Scientist: The target is a HAD family phosphatase from the Microgenomates group: MIKAVIFDFGGVVHSLGKRKLSEILVERTNKKLEEIKPLLGPLLLEMSVKAINEDQFWEMLGGKTEGVWEEQMRYDCIHSPVVELVKKLKRKKITTAVLSNTIAPHAEILANRGWYKYFDRVFLSFEIGLRKPDIKAYEHVLKELGVTGEECIFIDDILENLGPAKSLGIKTVLATSPDQVVREVRELIE
The starting design is a 65-residue minibinder: MTAEELERIMKEHGLSPIERNILREARKRFSPEVLRRYLLYLILADQYEVDGDNGKYTVRPRRRR

Predicted structure:
């Protein structure tokens, strides 16, 4: 019997922005793309588990650039069919949770939009210090929810994130569209 | 990790001048654990894609090799 459904956020509950951070930084600074690209990935990964903070990120970039996170996320839109699924799951007394690889400035924007409020529990990588596909992130969520892997569904649009969930007995859905997610989750519950 | 050790590893792996400067600055600012991960990200860049610029924050094997 399914007791919990665990959602990725970006690309599953909401659309992802159309702008890359590197493009925004090139536009708003004198830096060249070749200087920025080898910096960004590793710095953002470390920030996503709070191994570095935002001040340290900006120090490596030579100073803070205002408004970049807001611009990066300007066109993100909530996926209404998924939100409706979440509401239905809650009426069925099924726990709804988020497990998201993210950084603090993005999470602040998403929280201010009210997009986390639909879920019973929210697990953010920078808050728990663990990131998908590290199996410890999934184990942490199962422990906090008080459920076994076999009692859970996990939804993510990144194939590599499904493997560790499967290894723990979690039923997985590879997200390709909001309607497909809704259909497949319903099939697994019913 | 010492500065001498870092310079030797960067030379052995043929890191670019830009990458080497990044690691020198990282050594000054970050813990040894963060520095080691940063070094690995750059050394293994042809085998793994580091997603962060697109907002996904993950490491994936490159599909094309």
How does it sit?

Colleague: Its second and third helices lie against the target's helical stretch from E34 to M60. A loop between its strands carries D53 toward target L21 and S22, K56 toward target D8 and D157, and Y57 toward target H106. Nothing here comes from the bench: every structure and binding effect is computed.

Scientist: What does K56N/Y57L/T58N do to affinity?

Colleague: It is predicted to reduce it. Neutral N56 gives up lysine's salt bridges to target D8 and D157, while the smaller L57 loses target S48 and H106. On the strand, N58 adds a hydrogen bond to target N161, apparently too little to compensate.

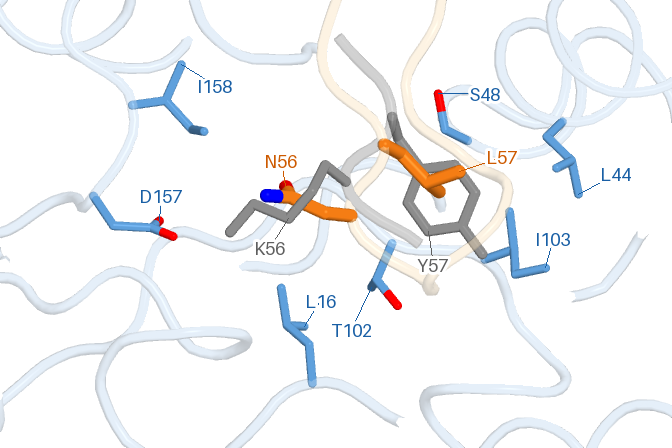
Y57L and K56N near target S48, I103 and D157, with old side chains gray, new ones orange and target residues blue. Only one of the repeated predictions is pictured each time, with dashes for its possible hydrogen bonds; the text goes by what most predictions agree on, which may be fewer bonds.

Scientist: Give a verdict on E25Q/R29K/Y57F: tighter, looser or the same?

Colleague: About the same, by prediction. In the second helix, Q25 and K29 still rest on target M60. F57 keeps tyrosine's packing but drops its hydrogen bonds to target N101 and H106, suggesting that the ring matters more than those bonds.

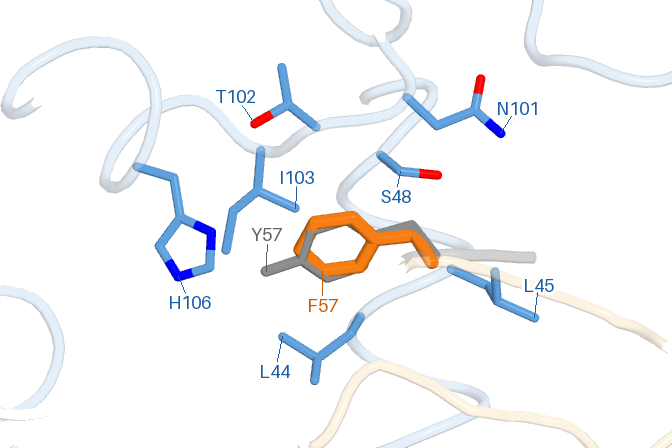
Y57F among target L44, S48, I103 and H106.

Scientist: How would you categorise F30I/D53S/V59L?

Colleague: As strongly affinity-reducing in the model, with no reliable pose. Loop residue F30 normally nestles among target L43, I52, Q56 and M60, and D53 hydrogen-bonds to target L21 and S22, whereas V59 only grazes the target. Losing the ring or the carboxylate could be responsible.

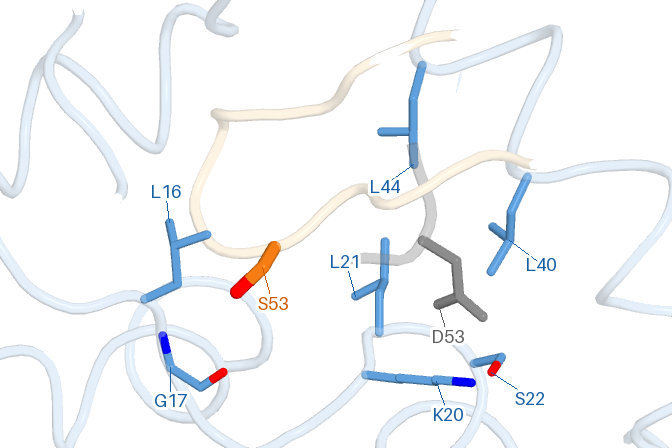
D53S near target K20, L21 and S22, overlaid on the earlier design's pose.

Scientist: Would R29Q/Y41F/D53G lose grip on the target?

Colleague: Yes, its predicted grip loosens greatly, and again its placement is uncertain. Glycine leaves position 53 no side chain for target S22, phenylalanine lacks the hydroxyl that Y41 offers target E46, and glutamine shortens the residue beside target M60. D53 is the common suspect.

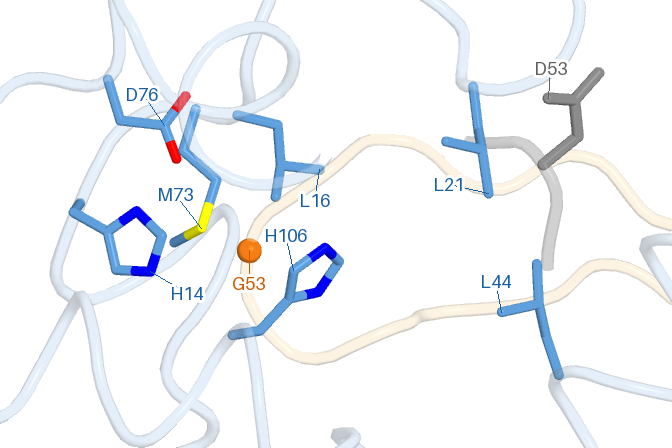
D53G near target L16, L21 and L44, overlaid on the earlier design's pose.

Scientist: With N21K/E25Q/Y38I, would binding get stronger?

Colleague: Yes, it is predicted to, and this variant becomes the incumbent. In the third helix, I38 keeps target P42 but gives up tyrosine's contacts with target L39 and L43. K21 has no steady partner, and Q25 stays on target M60. Binder D53 gains a backbone hydrogen bond to target Q72, but that also appears in the neutral E25Q/R29K/Y57F variant, so the contacts don't explain the gain.

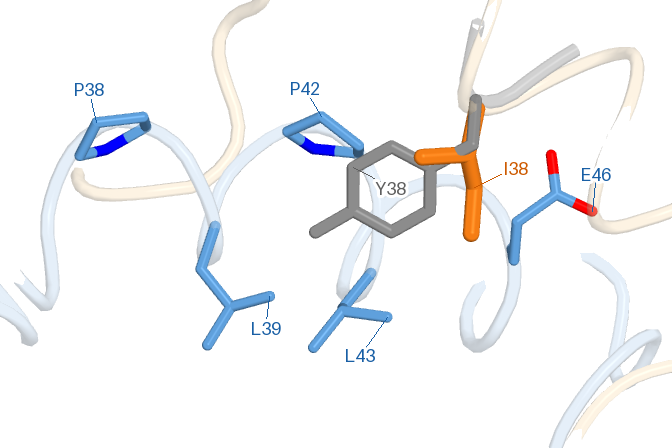
Y38I beside target L39, P42 and L43.

Scientist: Starting from that incumbent, what does A26I/F30Y/P61I do?

Colleague: It sharply reduces predicted affinity. Y30 hydrogen-bonds to the backbone of target Q56 but loses target L43. I26 settles against target M60 as Q25 leaves it, and I61 has no lasting contact. Extra bulk and a hydroxyl may disturb this largely nonpolar patch.

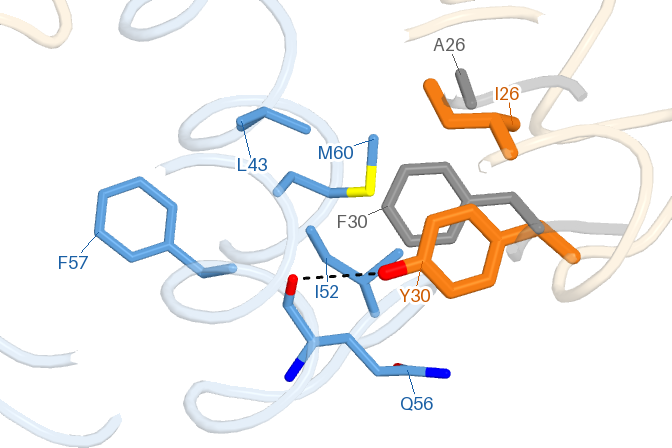
F30Y and A26I around target L43, I52, Q56 and M60.

Scientist: Is I18W/Q25F/R63Y tighter, looser or the same?

Colleague: Far looser, as modelled. W18 trades target E34 for E35, F25 spreads across target E59 and M60, and Y63 stays clear. Meanwhile, binder I22 loses target P38, and binder Y57 loses target S48. Large rings on the second helix may nudge the binder out of position.

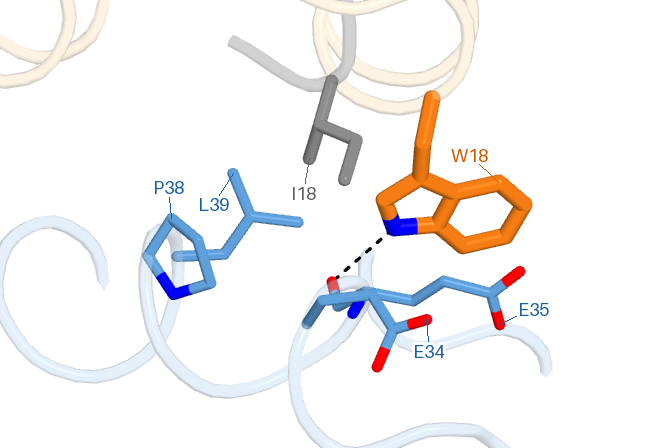
I18W near target E34, E35 and P38.

Scientist: Which category does A26R/Y41W/Y57Q fall into?

Colleague: Strongly affinity-reducing, by prediction. Of tyrosine's packing partners, Q57 retains only target L44, and W41 loses target E46. R26 hydrogen-bonds to the backbone of target M60, but neighbouring binder residues shed contacts. The result fits a need for a ring at 57, without isolating it.

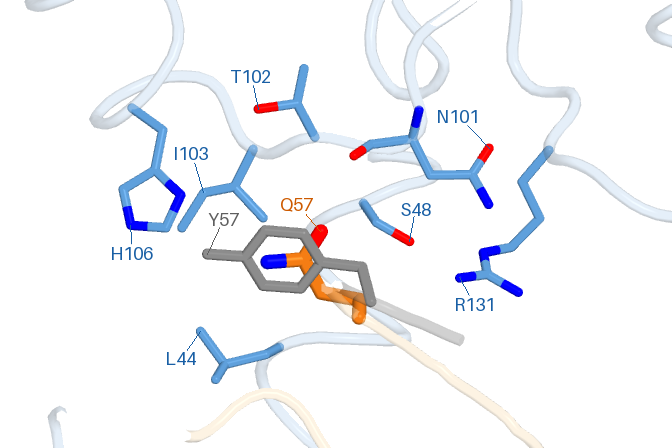
Y57Q among target L44, N101, H106 and R131.

Scientist: Would D51L/G52H/R60F lose grip?

Colleague: No, its modelled grip stays about the same, so the incumbent stands. Where the old residues scarcely reach the target, L51 meets target I158 and H52 lies against target L40, G41 and L44. F60, like arginine, rests on target E160. However, binder D53 loses its backbone pairing with target L21 and its packing against target S22, perhaps cancelling the gains.

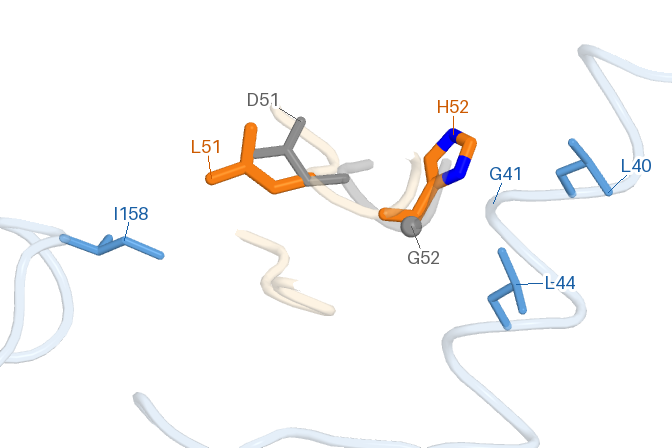
G52H and D51L near target L40, G41, L44 and I158.

Scientist: Would A26G/Y41F/D51E bind more strongly?

Colleague: No, it is expected to weaken. F41 keeps target P42 and L45 but loses its packing and hydrogen bond with target E46. G26 and E51 remain peripheral. The lost contact could matter, but so could glycine's tendency to destabilise a helix.

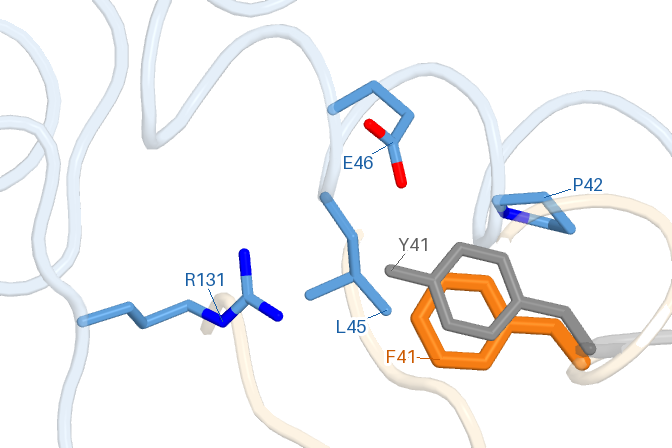
Y41F beside target P42, L45 and E46.

Scientist: What happens to affinity with I18A/R37V/P61L?

Colleague: The prediction falls steeply, and no trustworthy pose emerges. In the third helix, valine cannot form R37's salt bridge to target E46. Alanine trims the side chain that meets target E34, and leucine replaces a rigid proline at the interface's edge. Any of these could contribute.

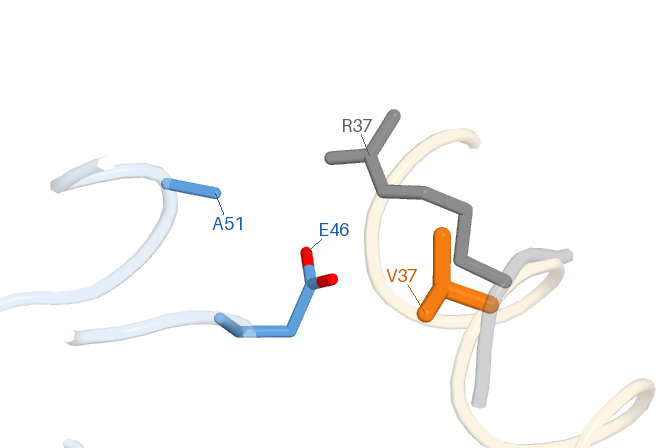
R37V near target E46 and A51.

Scientist: What is the verdict on L42Y/D51S/G52A?

Colleague: Tighter, by prediction, making it the new incumbent. Where leucine only brushes the target, Y42 lies against target P42 and hydrogen-bonds to the backbone of target P38. A52 adds a methyl against target L44, while S51 has no steady contact. Binder I18 shifts from target E34 to P38. The new packing plausibly helps, though no mutation is isolated. Binder Y41 also loses its hydrogen bond to target E46, so that bond looks dispensable.

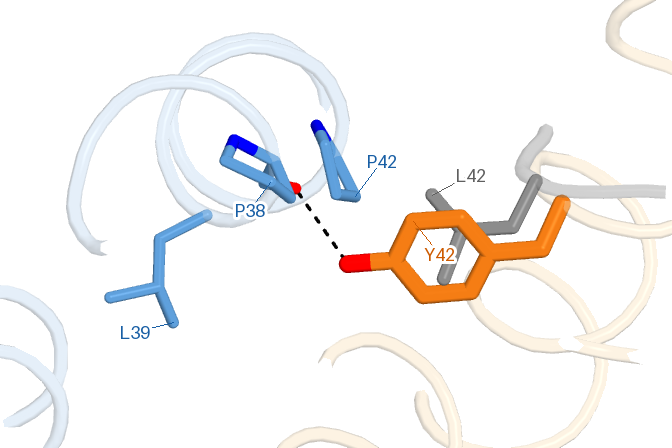
L42Y beside target P38, L39 and P42.

Scientist: Against this incumbent, how do you classify F30Y/I38L/D53N?

Colleague: As severely affinity-reducing in the prediction, with no dependable placement. L38 reshapes the side chain facing target P42, and Y30 again brings a hydroxyl to the patch around target L43. N53 keeps aspartate's shape but not its charge, which may matter where it accepts hydrogen bonds from the backbone of target L21 and S22.

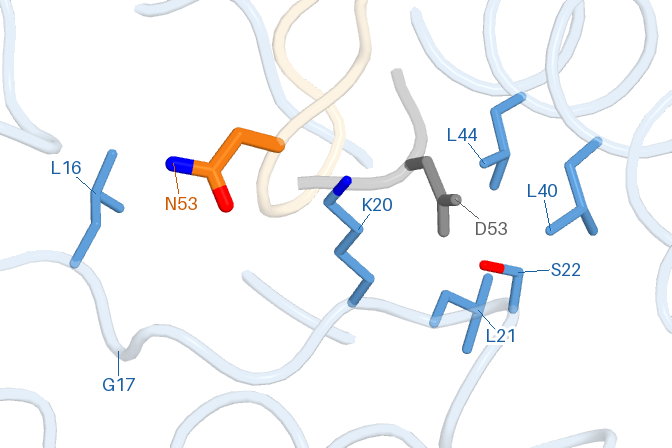
D53N near target K20, L21 and S22, overlaid on the earlier design's pose.

Scientist: Would R29Q/R37K/K56Y loosen the grip?

Colleague: Yes, in the model it would. Y56 keeps only target L16, abandoning the salt bridges to target D8 and D157. K37 still touches target E46 but no longer forms a salt bridge. Q29 fits closer to target E59 and M60, which seemingly cannot offset the lost charge pairing.

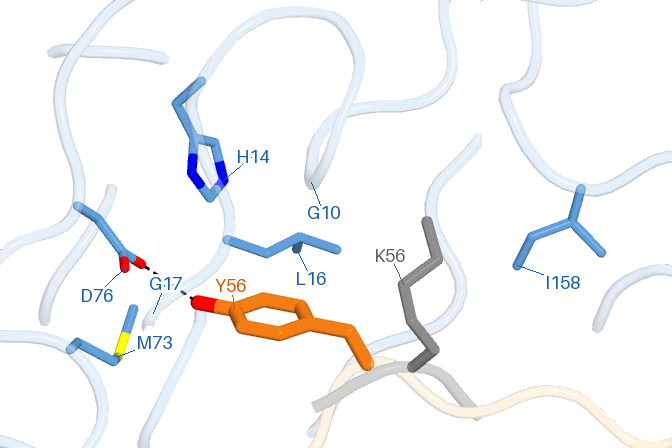
K56Y near target G10, L16 and I158.

Scientist: Would R29E/Y41F/K56R strengthen binding?

Colleague: No, predicted binding weakens. R56 keeps the salt bridge to target D157 but loses target D8 and the backbone of target G10, suggesting that lysine's compact tip fits better. E29 also puts negative charge near target E59, while F41 packs just as tyrosine does.

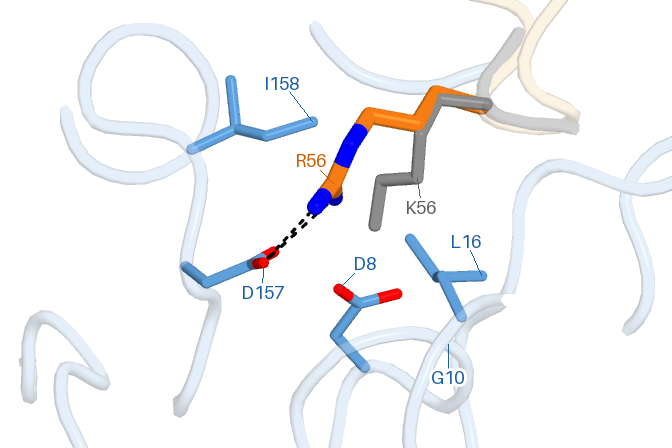
K56R near target D8, G10 and D157.

Scientist: Which design comes out best overall?

Colleague: The one carrying N21K/E25Q/Y38I/L42Y/D51S/G52A. Its modelled interface is confident and its predicted binding far better than the start's: MTAEELERIMKEHGLSPIERKILRQARKRFSPEVLRRILLYYILADQYEVSADNGKYTVRPRRRR

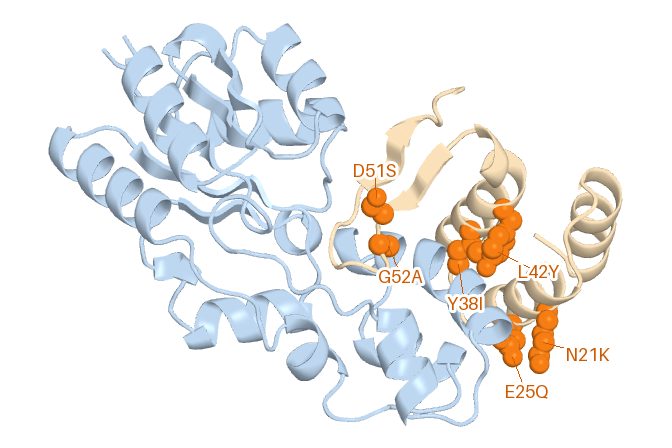
The final complex, with the target pale blue, the binder pale orange and side chains that differ from the start as orange spheres.

Scientist: So what does this target want from a binder?

Colleague: With the caution that mutations always come in groups here, the predictions favor a loop with aspartate at 53 for target L21 and S22, lysine at 56 for target D8 and D157, and tyrosine or phenylalanine at 57. They favor phenylalanine at 30 against target L43 and I52, and arginine at 37 for target E46. Along target P38 to E46, they favor nonpolar packing from binder I18, I22, V34, I38, Y41 and A52, with Y42 adding a hydrogen bond to the target's backbone.

They disfavor replacing D53, F30 or K56 even with close relatives, removing the ring at 57, adding bulk at 18, 25 or 26, and placing an acid beside target E59. Extra contacts seem to offer little when they displace established ones.